Designing a minibinder against a ParE-like toxin

An arginine on a strand of the target, a bacterial type II ParE-like toxin domain, lies where a strand and a helix of our 66-residue binder both reach it. Its long side chain offers a surface to lean against and a charged tip that donates hydrogen bonds. All structures and binding outcomes here are computer predictions, not measurements.

Target sequence: MWEVRGTARVAKNLKKLQRNIREVVNKGFAVLGQSPFKGKTLKGYSGLRSLAITAPGGEYRIVYTLKPEDKVVLVILVGPREGFYEQLKLLLE

Starting binder: NKLFDGFFTIYINPNGTVTQFSEGDSEEELEKFLKATGRTKAELERSNAIMRKAMEELLEKIKKSQ

Predicted complex (target, then binder):
């Protein structure tokens, strides 16, 4: 079991989600603790992976990086599939 | 310009539920978080240092791929 942590920005994003959507996203965090490599690598963003989440009302993405030597997952973005690359660009600029 | 703008706050419990704490929450919420996760403040700070290093390594990788 890998440790799964997030940034304060992710915590703020989770508070904006409807409860039923947040519950599905939280299960995605548990999946990452069990299977940290399950997310797809992101083209153009070396070191980042994205886990697809199907929730009520739409598709979401959990964007994260790994530190394998410490068995940690660091979540940097959670958001709907639509527009998430734009959010990611803003975050990383 | 900062990817990391605060205290890391998400812990995954063994049953798959999430215990959360956000920087800026009350001292009462911090105590609830530490109690729920079984962690001390010192352990949390060490984990935060690991997460900062992970962020630094990520930024280096992205820089090299650009």

That arginine is target R5. The binder's first strand runs beside it, while the second helix crosses target V72, L74 and K67 and continues toward L48 and L92. Every mutation is in the binder, and each mutant is compared with the template, meaning the best design so far.

M51→S is predicted to bind better. In the second helix, methionine rested against target R5, V72 and L74. Serine gives up that packing and hydrogen-bonds to R5, while binder G6 gains a backbone hydrogen bond to target A8. A small polar residue may suit the arginine better and let the neighboring strand settle. This mutant becomes the template.

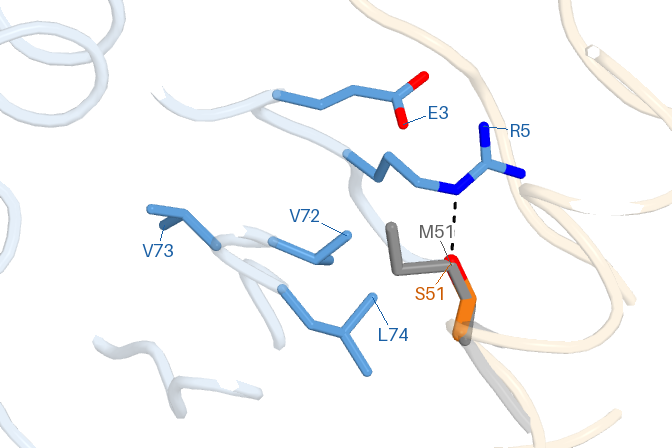
M51→S near target R5, V72 and L74, with the old side chain gray, the new one orange and target residues blue. These views use one predicted model apiece and draw its polar contacts as dashes; only those that persist from model to model count as bonds in the text.

L3→V/E57→W is expected to hurt. In the binder's opening loop, the shorter valine loses leucine's contact with target L91. On the helix, glutamate only grazed target K67, and tryptophan lies against target G47 instead. Either mutation could be responsible, and neither is kept.

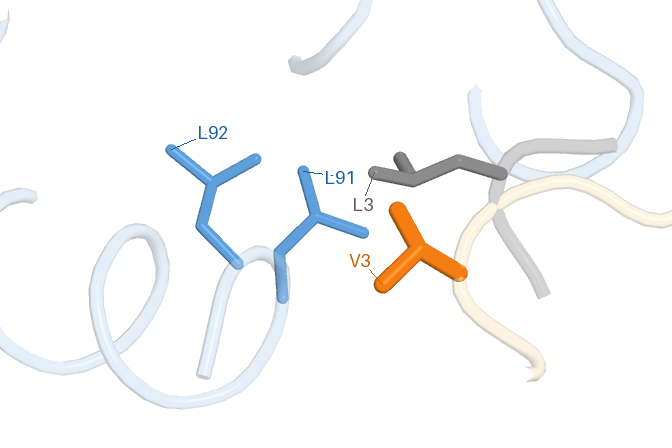
L3→V beside target L91 and L92.

K53→W leaves predicted binding about the same. Lysine and tryptophan both lean on target K67 from the helix, so the large ring finds no new partner. The template stands.

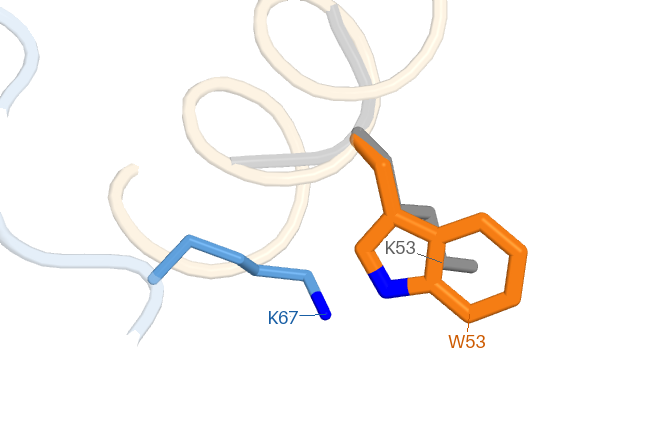
K53→W beside target K67.

A54→I also makes little predicted difference. Alanine touches target K67, and isoleucine reaches further, to V72 and L74. However, binder I50 loses V72 and binder K53 loses K67, so the gains may simply be offset. Alanine stays.

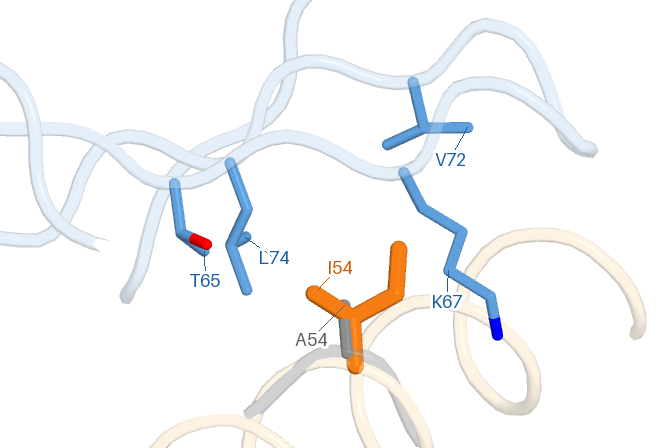
A54→I among target T65, K67, V72 and L74.

With N48→V/A54→S, the design is predicted to bind worse. Both positions are on the helix. Valine still touches target R5 but cannot make asparagine's hydrogen bond to it, while serine adds a hydrogen bond to target K67. Losing a polar partner for R5 is a plausible cost, though the two mutations cannot be separated. Both are dropped.

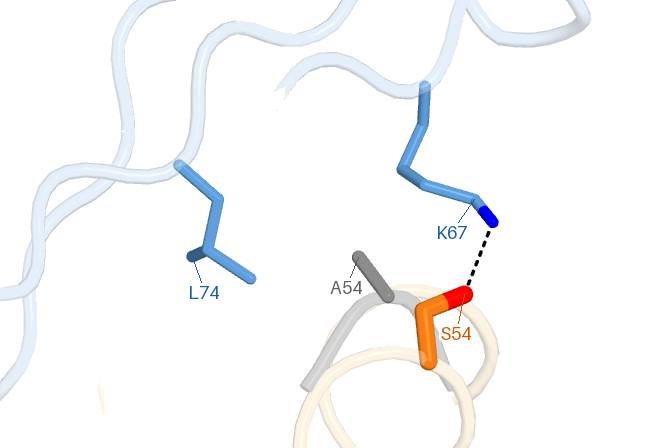
A54→S near target K67 and L74.

R39→K has no clear effect on predicted binding. The loop arginine forms a salt bridge with target E3, which lysine hardly reaches. That bridge apparently contributes little, and the template is unchanged.

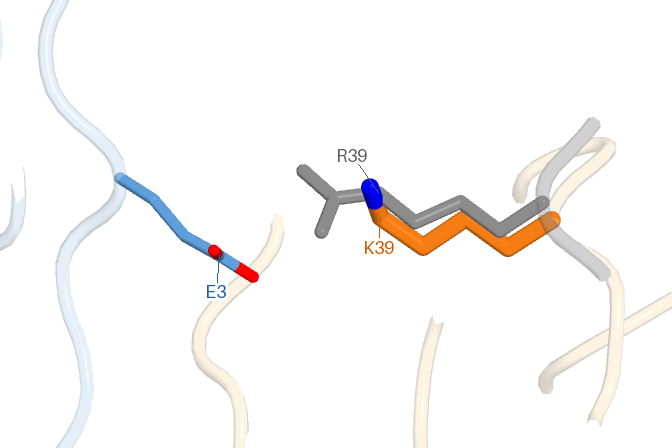
R39→K beside target E3.

A54→K is expected to hurt badly. Lysine extends beyond alanine's contact with target K67, touching T65 and hydrogen-bonding to the backbone of L66, while binder I50 loses target V72. Since isoleucine was tolerated, the likelier problem is a positive charge placed against K67, rather than added bulk alone. The mutant is discarded.

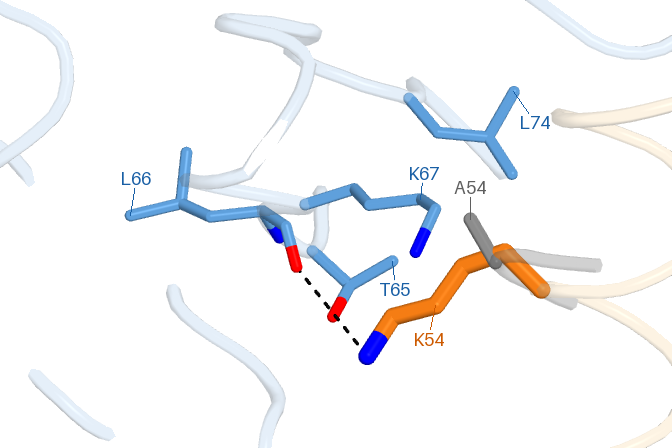
A54→K among target T65, L66, K67 and L74.

For I10→L, the prediction is better binding. Both side chains project from the first strand onto target V4 and F29, and both residues keep a backbone hydrogen bond with V4. Leucine may fit this hydrophobic patch more comfortably, but the nearly unchanged contacts do not explain the gain. The template now carries S51 and L10.

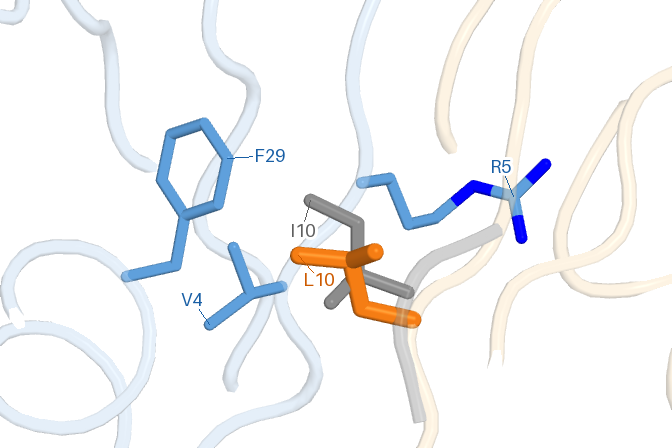
I10→L near target V4, R5 and F29.

I12→V is predicted to weaken binding. At this strand position isoleucine touches target M1 and A30, whereas valine touches F29 and A30. Being a carbon shorter, it may cover the hydrophobic surface less fully. Isoleucine is retained.

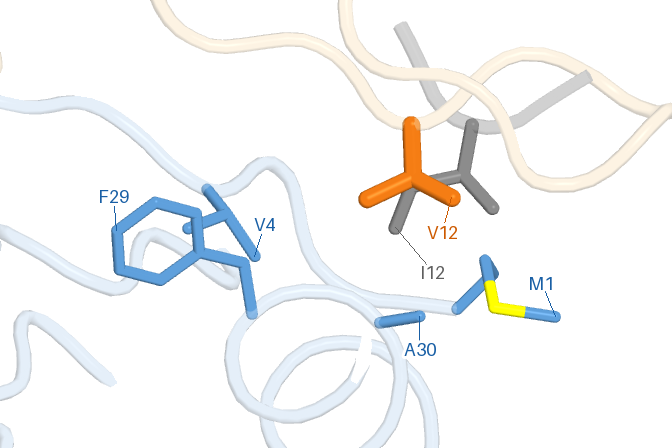
I12→V near target M1, V4, F29 and A30.

F8→L/E43→D is predicted to bind much better. Phenylalanine spread from the first strand over target R5, G6, T7, V10 and A11. Leucine touches just G6 and A11, keeping the backbone hydrogen bond to G6. Position 43, on the helix, has no lasting target contact before or after. Elsewhere, binder E57 gains a salt bridge with target K67. A less bulky residue might seat the strand better, but neither mutation is tested alone, so the credit belongs to the pair. Both join the template.

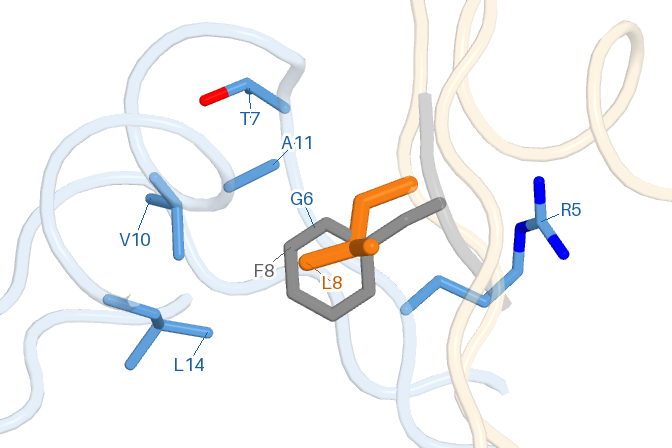
F8→L near target R5, G6, T7, V10 and A11.

M55→H is expected to hurt a great deal. Methionine reaches from the helix onto target L74 and I76, while histidine only brushes L74. A rigid, polar ring is probably a poor substitute for a flexible, greasy chain on this patch. The salt bridges from binder D25 to target K15 and from binder E57 to target K67 also disappear. Methionine stays.

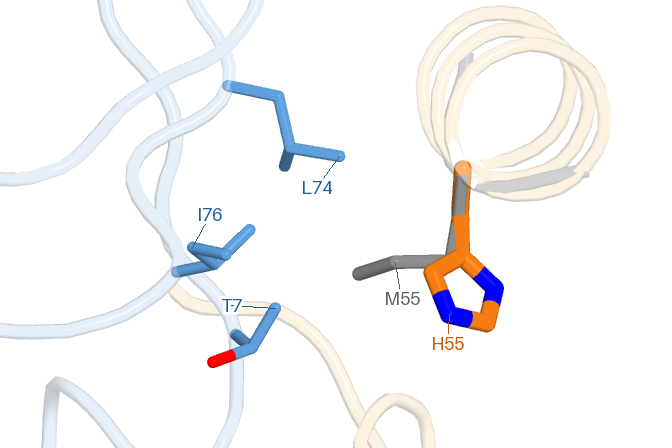
M55→H near target T7, L74 and I76.

E57→W, now on its own, is predicted to bind worse. Glutamate pairs with target K67, although it also sits near the like charge of target E69. Tryptophan abandons that pairing for target G47, and the bridge from binder D25 to target K15 is lost. The mutant is set aside. Tryptophan could thus account for the earlier result with L3→V, leaving the valine's effect unknown.

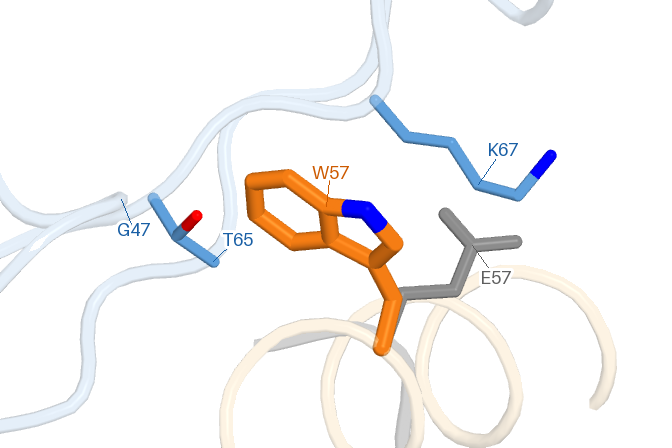
E57→W near target G47, T65 and K67.

With L10→E, predicted binding falls sharply. Leucine sits against target V4 and F29, whereas glutamate makes only glancing contact with them and with R5 and L14. A carboxylate is costly to take out of water, and this largely hydrophobic patch seems to offer little in return. The salt bridges to target K15 and K67 go as well. Leucine remains.

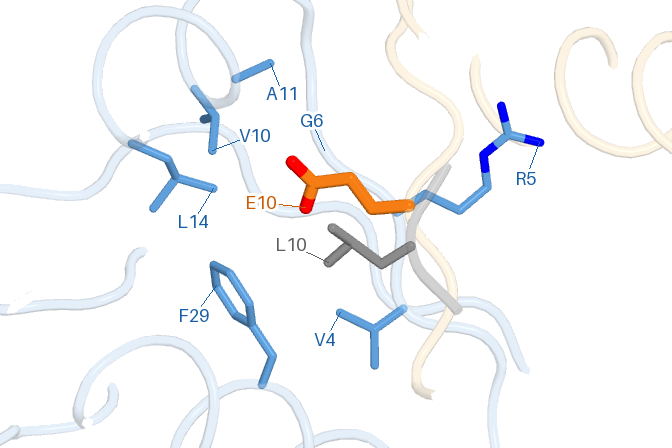
L10→E among target V4, R5, L14 and F29.

K2→R/E23→Q is predicted to bind far worse. Both are loop positions: lysine sat near the like charge of target R9, and glutamate skimmed target A8. Neither replacement holds a contact. Elsewhere, binder F7 loses target T7 and binder D25 loses target K15. The slight contacts at the mutated positions do not explain so large a drop, and the pair is rejected.

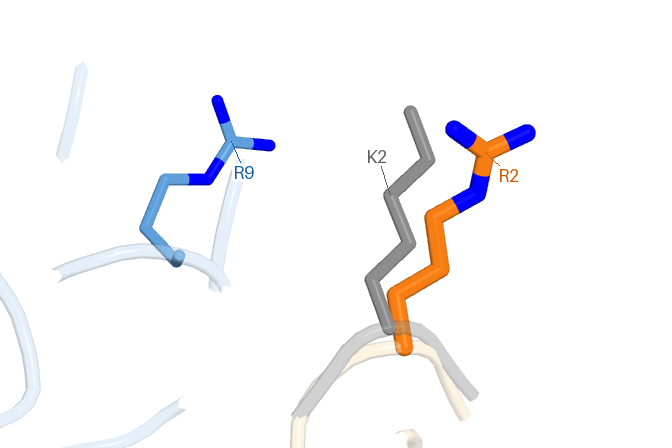
K2→R beside target R9.

E57→D is expected neither to help nor to hurt. The shorter aspartate scarcely reaches target K67, so glutamate's salt bridge is lost, along with its close approach to target E69. These may cancel, or the bridge may matter little. Either way, tryptophan's cost probably involves more than a missing bridge. The template keeps glutamate.

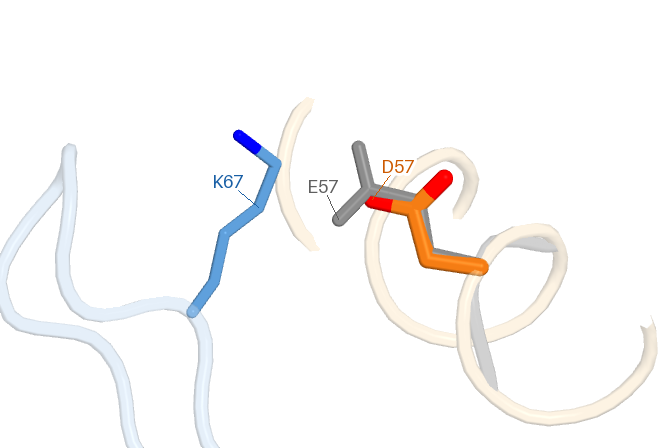
E57→D beside target K67.

L59→V leaves the prediction essentially level. This helix leucine has only a marginal contact with target L92, and valine has no lasting one. The position appears peripheral, and the mutation is not carried forward.

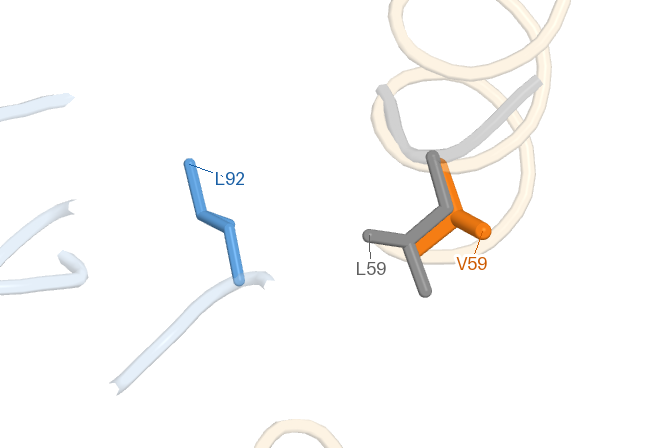
L59→V beside target L92.

K53→E is predicted to bind about as well as the template. Glutamate keeps lysine's contact with target K67 and adds a salt bridge to it, but also approaches the negative target D70. Attraction and repulsion may balance, and the similar result with tryptophan suggests a permissive position. Lysine stays.

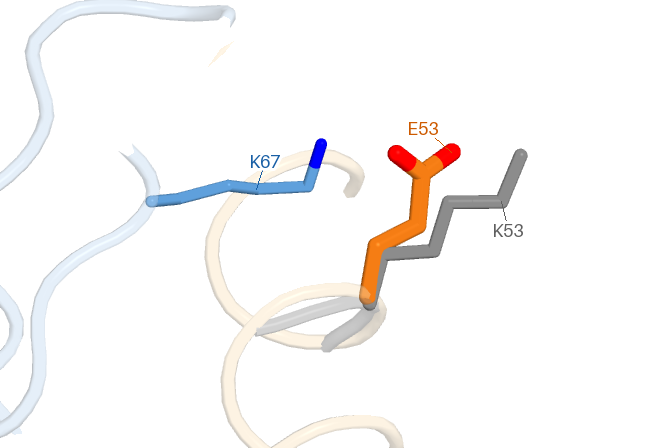
K53→E beside target K67.

L3→F is expected to hurt severely. Leucine touches target L91, and phenylalanine touches both L91 and L92, so the local contact actually widens. Yet binder D25 again loses target K15. The ring might shift how the binder sits, though the contacts do not establish a cause. The mutant is not kept.

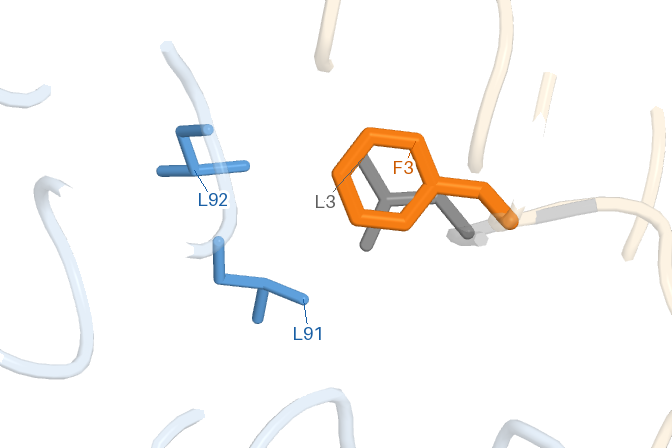
L3→F beside target L91 and L92.

L10→V brings no appreciable change in predicted binding. Valine preserves leucine's contacts with target V4 and F29 and restores a backbone hydrogen bond to V4 that the template lacks. Together with the glutamate result, this suggests that hydrophobic character matters more here than exact size. The template is retained.

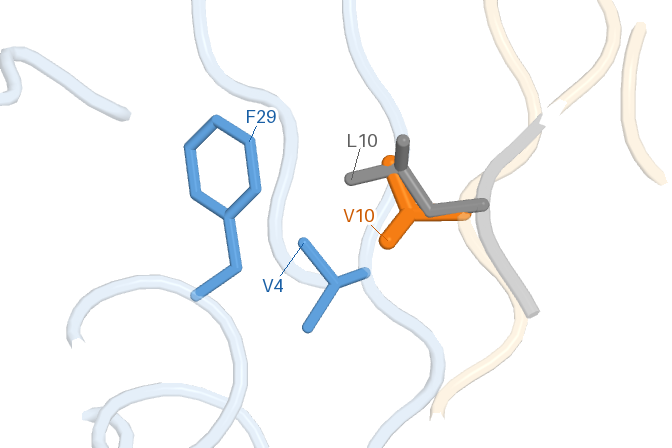
L10→V beside target V4 and F29.

The best design overall carries F8→L/I10→L/E43→D/M51→S. It is predicted to bind much better than the starting binder, and its interface is modelled with confidence.

Final binder: NKLFDGFLTLYINPNGTVTQFSEGDSEEELEKFLKATGRTKADLERSNAISRKAMEELLEKIKKSQ

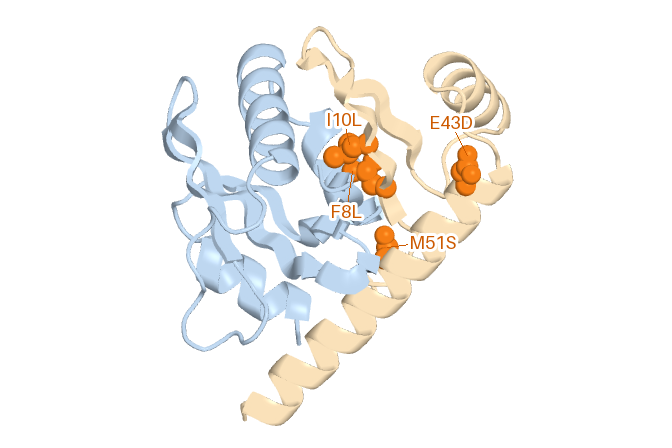
The final complex, with the target pale blue, the binder pale orange and side chains that differ from the start as orange spheres.

The predictions favor a binder that lays a strand along the target, with backbone hydrogen bonds to target G6 and A8, and surrounds target R5 with small polar groups. Binder T9, N48 and S51 supply these, although only S51 is supported by a mutation made alone. The strand's side chains are best kept aliphatic: leucine or valine at binder position 10 for target V4 and F29, isoleucine at 12 for target A30, and leucine at 8, which is supported only together with D43. On the helix, the predictions favor methionine at 55 over target L74 and I76, and alanine or isoleucine at 54 beside target K67. Binder L3 suits target L91, while binder L58 and I62 add hydrophobic contacts that remain untested.

The substitutions to avoid, on these predictions, are an acid at binder position 10, histidine at 55, lysine at 54, large aromatic rings at 3 and 57, and the K2→R/E23→Q pair. Positions 39, 53 and 59 tolerate the changes tried. Making or breaking salt bridges with target E3 and K67 need not alter predicted binding, whereas the bridge from binder D25 to target K15 vanishes in several poorer mutants and may be worth preserving, though it is never tested directly. Throughout, matching each side chain to its patch of the target appears to count for more than adding contacts.